Designing a minibinder against a HIT domain-containing protein

The target is a HIT domain-containing protein from Alphaproteobacteria, and the sequence used may cover just one domain of it.

Target sequence: MKTFSPKYQPNKNSKFVLDQRLINDTYFITNLSLCSVLLMNDSRYPWIIAVPRRNKIKEIYELKSTDQSLLLREINLLAKTIKSKFKSDKINIGAIGNIVPQLHIHIVGRKENDPAWPAPVWGFGTSLTYEKKNADNIITAFINEL

Starting binder, 66 residues: MDESDDERRNRRRQRELRRLVRYVKENGLSYEQAIAAARSAGLDPEILGAVYVWLAVNGLTPADDR

Here is the predicted structure of the unmutated complex.
Amino acid sequence: MKTFSPKYQPNKNSKFVLDQRLINDTYFITNLSLCSVLLMNDSRYPWIIAVPRRNKIKEIYELKSTDQSLLLREINLLAKTIKSKFKSDKINIGAIGNIVPQLHIHIVGRKENDPAWPAPVWGFGTSLTYEKKNADNIITAFINEL
Amino acid sequence: MDESDDERRNRRRQRELRRLVRYVKENGLSYEQAIAAARSAGLDPEILGAVYVWLAVNGLTPADDR
Repeated sequence: MKTFSPKYQPNKNSKFVLDQRLINDTYFITNLSLCSVLLMNDSRYPWIIAVPRRNKIKEIYELKSTDQSLLLREINLLAKTIKSKFKSDKINIGAIGNIVPQLHIHIVGRKENDPAWPAPVWGFGTSLTYEKKNADNIITAFINEL
Repeated sequence: MDESDDERRNRRRQRELRRLVRYVKENGLSYEQAIAAARSAGLDPEILGAVYVWLAVNGLTPADDR
């Protein structure tokens, strides 16, 4: 079955560009009103990264108040989508950024028997990259729900 | 750190997952049967997470949610 797998394209009307290190570690899913939505290339967890498309923002509090509200709504949309699609027991949300300072929000579906449970996934073990076909299937599933 | 060692581990784990996936498809296994097969095969526990993700992507869900 063929799946749709869009490529990241910078917004032509702004100069916002995703940090290359985020691009390297992910697949592009889609753009929402504020965030670019990425799939982390680690098949051990359903793991989404949301990147607000605002220049020179490293922390959530640096966003305008209206953008902070929009960010929370988009985080909630993604979290609900993950929980529904993957039957996750919990959602974990984090803004880390110690290596890539461009603000990006991790949204991770957790199962009680996933490899890191009950610990956070950050820094746990070694990633297991997707085969391209499987990543494409996930991307298509997200696009159909968003 | 040696990225070649990580790449070899990644490929080995992908092969193990691919073999399980083929077995599930060829035998028409349910969600629960697929999990049991993964556990019986002695797969690396980290691969079990990928099994859950694969099952969801392919429309297999726990019996309670069907």

The site is made of loops and helical patches. Binder helix 1 lies along the target loop from Thr126 to Glu131, while binder helix 3 meets the surface around target Arg44, Phe86 and Ile138. All structures and binding effects described here are computed, not measured. Each round starts from the best design so far.

1. Q: Binder Val57, in helix 3, rests against target Phe86, Asn137 and Ile138. Is the interaction likely to be reinforced by Val57→Ala? A: Yes, it is predicted to be greatly reinforced, and the substitution is kept. Ala57 contacts target Asn134 and Ile138, and its backbone hydrogen-bonds to target Asn137. The smaller side chain probably lets the helix settle more comfortably, as binder Tyr52 now reaches target Phe86 and Lys87.

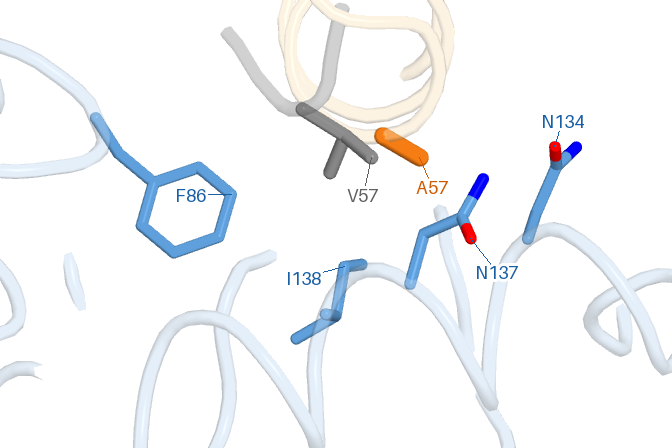
Val57→Ala is shown with the old side chain gray, the new one orange, and target Phe86, Asn134, Asn137 and Ile138 blue. Each close-up shows one of several predicted models, with close polar atoms joined by dashes; a bond that most other predictions lack is treated as absent in the text.

2. Q: Binder Asp6 has no lasting contact, Arg13 grazes target Thr126 and Leu128, Ile47 meets target Leu128, and Ala56 meets target Phe86. If we introduce Asp6→His + Arg13→Asn + Ile47→Val + Ala56→Met, should we expect the binder to improve? A: Yes, improvement is expected, and all four carry forward. His6 contacts target Thr126, Asn13 lies against target Leu128, which Val47 only brushes, and Met56 spans target Phe86 and Lys87. The added packing may help, though no single substitution can be credited.

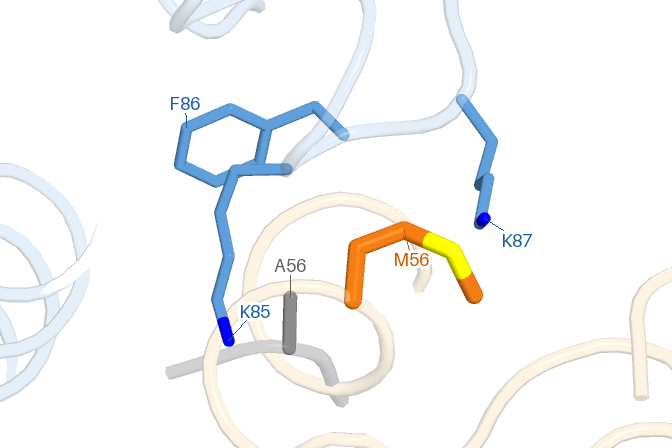
Ala56→Met is shown beside target Lys85, Phe86 and Lys87.

3. Q: Binder Val53, in helix 3, sits against target Tyr45 and Phe86. If we introduce Val53→Asn, does predicted binding go down? A: Yes, it drops, so valine stays. Asn53 hydrogen-bonds to the backbone of target Ser43 and Arg44 and touches target Pro46. These polar bonds apparently do not make up for lost nonpolar packing against two aromatic rings.

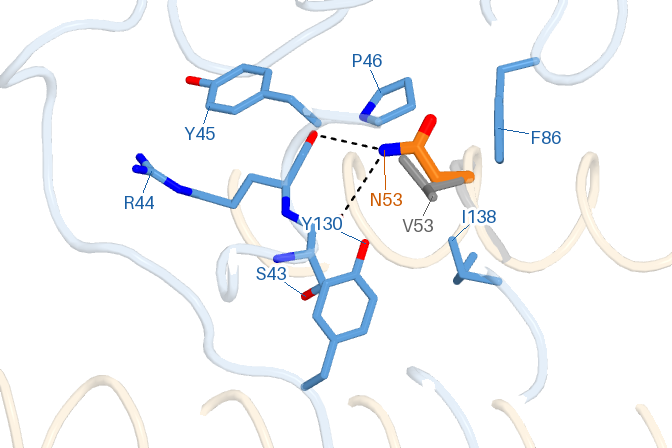
Val53→Asn is shown with target residues including Ser43, Arg44, Tyr45, Pro46 and Phe86.

4. Q: Binder Ala50, in helix 3, contacts target Ser43. Is Ala50→Glu predicted to strengthen or weaken binding? A: It is predicted to weaken it greatly, and alanine stays. The variant cannot be placed reliably on the target, so its contacts are unknown. A long, charged side chain may simply not fit where a methyl group sits.

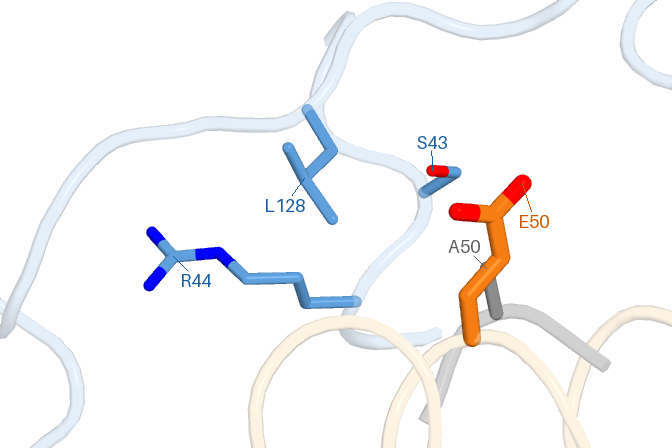
Ala50→Glu is shown near target Ser43, Arg44 and Leu128.

5. Q: Binder Arg9 touches target Thr126, Gln14 hydrogen-bonds to target Thr129, Arg18 forms a salt bridge with target Glu131, and Tyr52 hydrogen-bonds to the backbone of target Phe86 and Lys87. Would Arg9→Gln + Gln14→Tyr + Arg18→Lys + Tyr52→Met be preferred over the best design so far? A: No, the existing design is predicted to bind far better and is retained. Tyr14 and Lys18 merely touch target Glu131, Met52 meets target Asn113, and Gln9 grazes target Thr126. Binder Asn10 also loses its bonds to target Thr129. The combined loss of polar contacts is the likely cost.

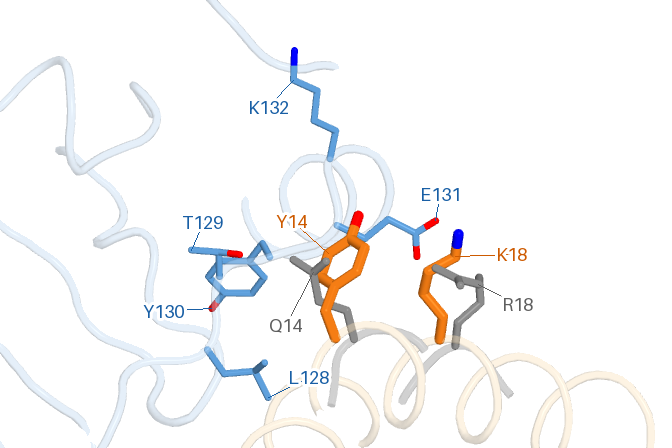
Gln14→Tyr + Arg18→Lys is shown along target Leu128 to Lys132.

6. Q: Binder Asn13 touches target Leu128, Arg18 pairs with target Glu131, Ala50 meets target Ser43, and Met56 covers target Phe86 and Lys87. Is the interaction likely to be reinforced by Asn13→Asp + Arg18→Glu + Ala50→Ile + Ala56's replacement in turn, Met56→Arg? A: No, it is predicted to be badly undermined, and none is kept. No dependable model of the complex emerges. Plausible causes include crowding by Ile50 and like charges meeting, Glu18 with target Glu131 and Arg56 with target Lys87, but these cannot be separated.

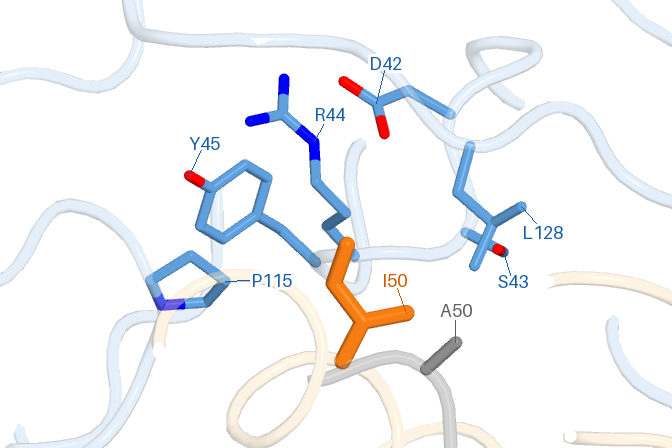
Ala50→Ile, laid onto the earlier design's pose, is shown with target Asp42 to Tyr45, Pro115 and Leu128.

7. Q: Binder Trp54, in helix 3, only skims target Asn134, Asn137 and Ile138. If we introduce Trp54→Phe, should we expect the binder to improve? A: No, expect a decline, so tryptophan stays. Phe54 makes no lasting contact with the target. The larger ring may supply useful coverage, although such faint contacts do not fully explain the result.

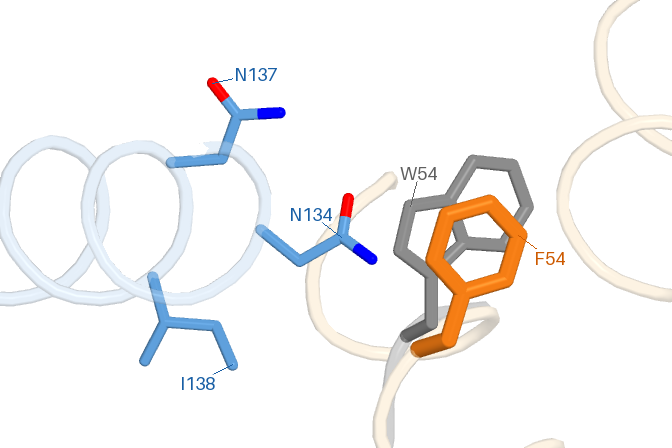
Trp54→Phe is shown near target Asn134, Asn137 and Ile138.

8. Q: Binder Asn10 hydrogen-bonds to the backbone and side chain of target Thr129, Arg18 pairs with target Glu131, Glu46 lies against target Arg44 and Leu128, and Asp65, in a loop, touches target Lys87. If we introduce Asn10→Tyr + Arg18→Ala + Glu46→Ala + Asp65→Ile, does predicted binding go down? A: Yes, it drops sharply, and the set is discarded. Tyr10 keeps only the side-chain bond to target Thr129, Ala18 cannot form the salt bridge, and Ile65 hardly reaches target Lys87. Ala46 still meets target Arg44. Binder His6 and Arg9 also leave target Thr126, suggesting that helix 1 loosens.

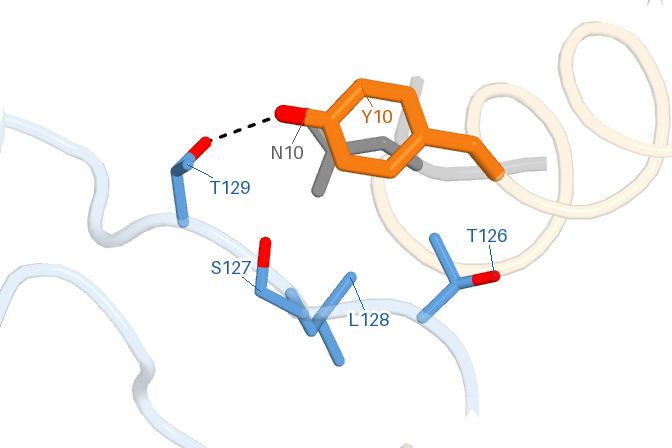
Asn10→Tyr is shown along target Thr126 to Thr129.

9. Q: Binder His6 touches target Thr126, Asn13 touches target Leu128, Glu46 meets target Arg44 and Leu128, and the Ala57 backbone now hydrogen-bonds to target Lys85. Is His6→Tyr + Asn13→Gln + Glu46→Leu + Ala57→Val predicted to strengthen or weaken binding? A: It is predicted to weaken it greatly, so none carries forward. Tyr6 gains hydrogen bonds to target Ser127, Gln13 grazes target Leu128, Leu46 moves to target Phe124, and Val57 contacts target Phe86 while binder Val53 loses it. Reversing round 1 probably contributes, though the other substitutions may too.

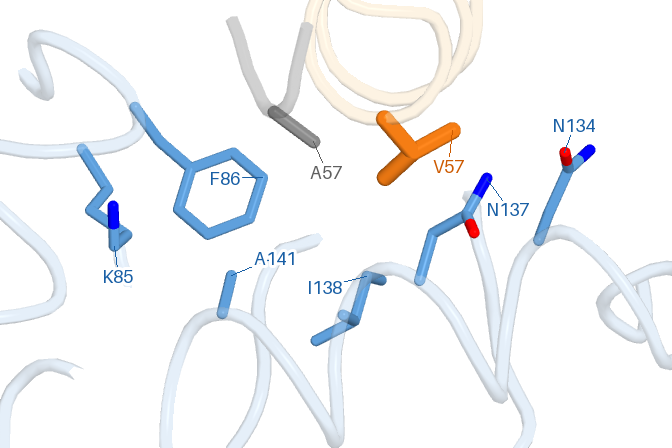
Ala57→Val is shown among target Lys85, Phe86, Asn134, Asn137, Ile138 and Ala141.

10. Q: Binder His6, early in helix 1, rests on target Thr126. Would His6→Gln be preferred over the best design so far? A: No, neither is predicted to bind better, and histidine stays. Gln6 only brushes that threonine, which suggests that close packing here contributes little.

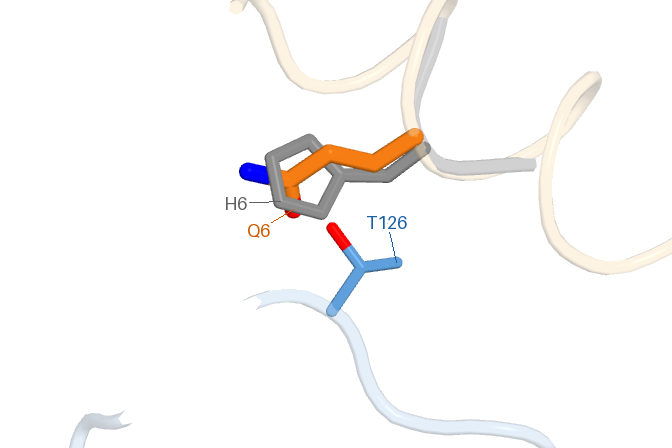
His6→Gln is shown beside target Thr126.

11. Q: Binder Arg18, in helix 1, forms a salt bridge with target Glu131. Is the interaction likely to be reinforced by Arg18→Lys? A: No, it is predicted to be left as is, and arginine stays. Lys18 keeps both the packing and the salt bridge, so either positive side chain seems to serve. This substitution alone is therefore unlikely to explain round 5.

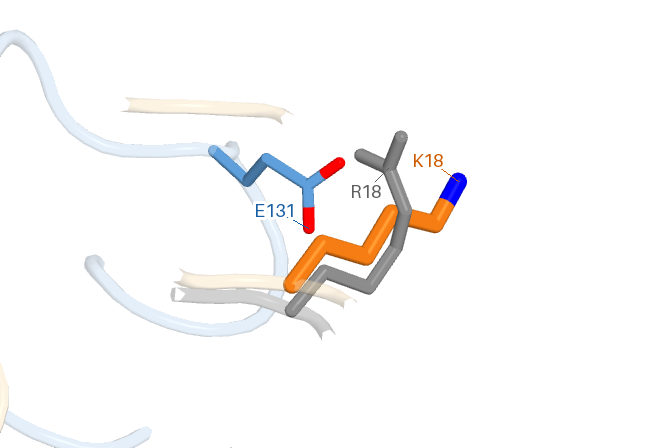
Arg18→Lys is shown beside target Glu131.

12. Q: Binder Asn10, in helix 1, hydrogen-bonds to both the backbone and side chain of target Thr129. If we introduce Asn10→Gln, should we expect the binder to improve? A: No, expect a steep decline, so asparagine stays. Gln10 bonds to target Ser127 instead and touches target Thr126, while binder Asn58 loses its bond to target Asn137. The amide group is the same, but one extra methylene apparently carries it out of register with target Thr129.

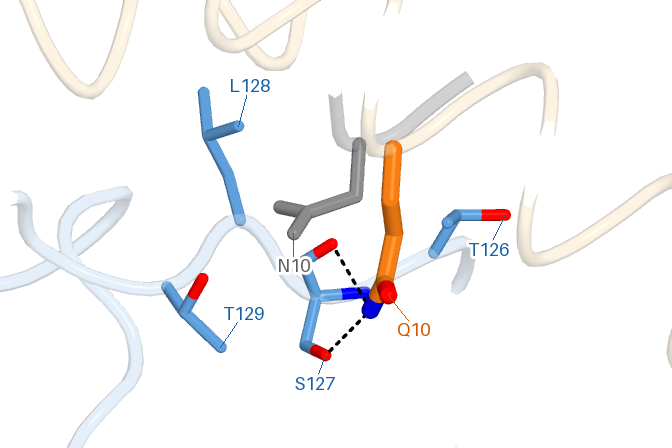
Asn10→Gln is shown with target Thr126, Ser127, Leu128 and Thr129.

13. Q: Binder Glu46, in helix 3, lies against target Arg44 and Leu128. If we introduce Glu46→Ile, does predicted binding go down? A: Yes, it drops, and the substitution is set aside. Ile46 contacts target Arg44 and Pro115. Some contacts form elsewhere, but binder Ala50 leaves target Ser43 and binder Tyr52 loses its bond to the backbone of target Phe86. The bulky, branched side chain may shift how helix 3 sits.

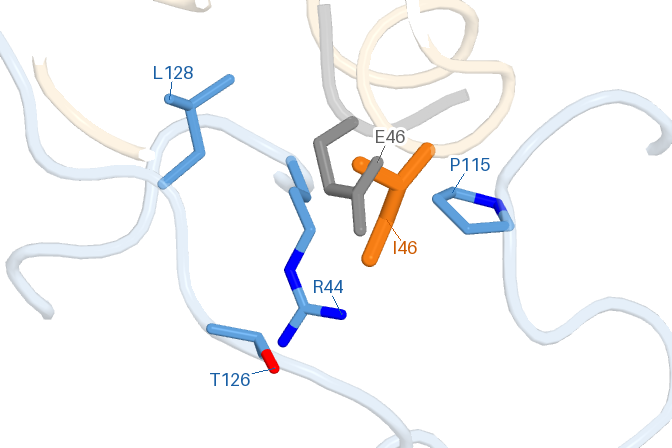
Glu46→Ile is shown with target Arg44, Pro115, Thr126 and Leu128.

14. Q: Binder Glu46 again starts against target Arg44 and Leu128. Is Glu46→Ala predicted to strengthen or weaken binding? A: It is predicted to strengthen it, and the substitution is kept. Ala46 touches the same two residues, so the contacts alone do not explain the gain. Alanine favors helices and may fit without the bulk of isoleucine or the cost of partly burying a charge. Its presence in round 8 shows how a group can hide a helpful substitution.

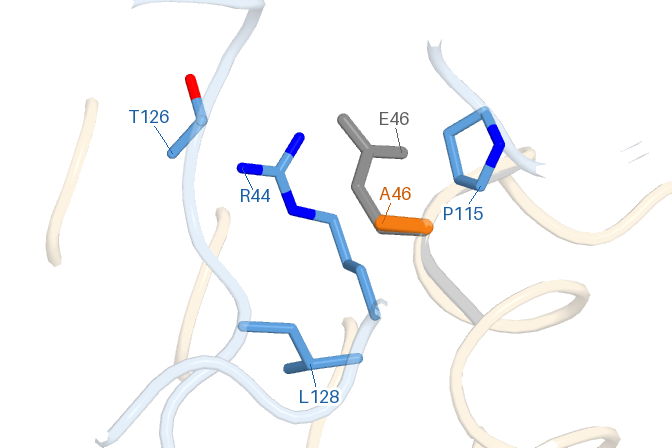
Glu46→Ala is shown with target Arg44, Pro115, Thr126 and Leu128.

15. Q: Binder Asp5, near the start of helix 1, makes no lasting target contact. Would Asp5→Pro be preferred over the best design so far? A: No, neither is predicted to bind better, and aspartate stays. Pro5 also remains clear of the target. Proline usually disrupts helices but is often tolerated in their first turn, which may apply here.

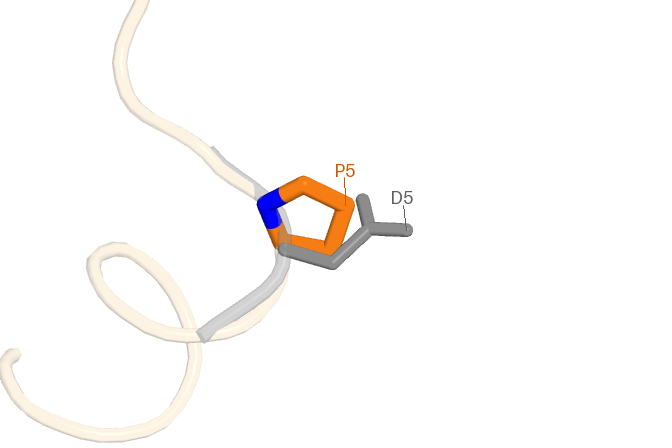
Asp5→Pro is shown with no target residue near enough to draw.

16. Q: Binder Val51 lies in helix 3 without a regular partner on the target. Is the interaction likely to be reinforced by Val51→Leu? A: No, it is expected to be left as is, and valine stays. Leu51 finds no partner either, so this modest nonpolar exchange probably leaves the binding face undisturbed.

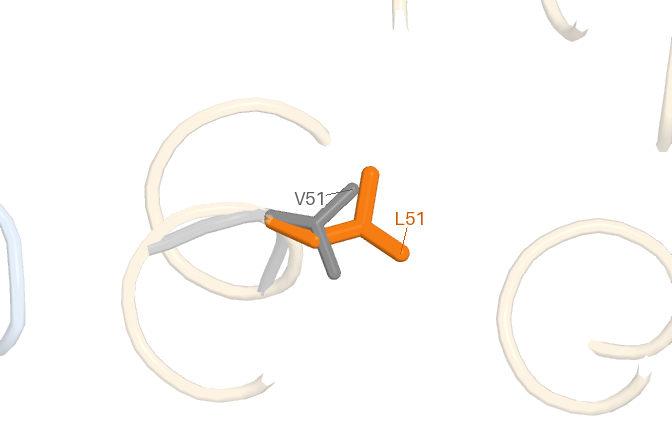
Val51→Leu is shown with no target residue in close range.

17. Q: Binder Arg9, in helix 1, leans on target Thr126. If we introduce Arg9→Ser, should we expect the binder to improve? A: No, expect no meaningful change, and arginine stays. The shorter Ser9 loses the contact. As in round 10, an individual contact with target Thr126 appears dispensable.

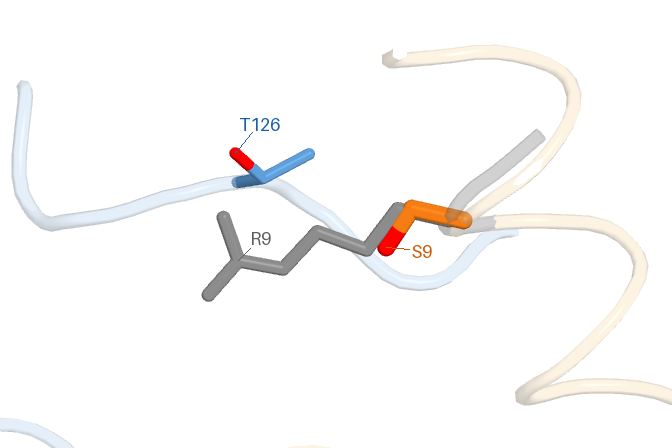
Arg9→Ser is shown beside target Thr126.

The best design overall comes from round 14 and is predicted to bind far better than the start, with a confidently modelled interface. It carries Asp6→His + Arg13→Asn + Glu46→Ala + Ile47→Val + Ala56→Met + Val57→Ala.

Final binder: MDESDHERRNRRNQRELRRLVRYVKENGLSYEQAIAAARSAGLDPAVLGAVYVWLMANGLTPADDR

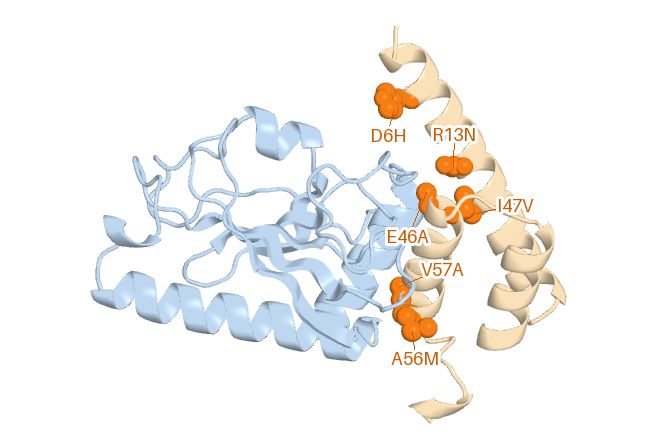
The final complex is shown with the target pale blue, the binder pale orange, and side chains that differ from the start as orange spheres.

On binder helix 1, the predictions favor precisely placed polar groups. Asn10 and Gln14 hydrogen-bond to target Thr129, although only Asn10 is tested alone, and either arginine or lysine at position 18 pairs with target Glu131. Binder positions 5, 6 and 9 tolerate the single substitutions tried, as does position 51 in helix 3.

On binder helix 3, the predictions favor small side chains, with alanine at 46, 50 and 57, alongside nonpolar Val53 against target Tyr45 and Phe86, and tryptophan over phenylalanine at 54. Binder Tyr52 and Met56 engage target Phe86 and Lys87, though their separate contributions are untested. The changes to avoid, by these predictions, are lengthening Asn10, making position 53 polar, placing a long charged side chain at 50, and putting branched bulk at 46 or 57.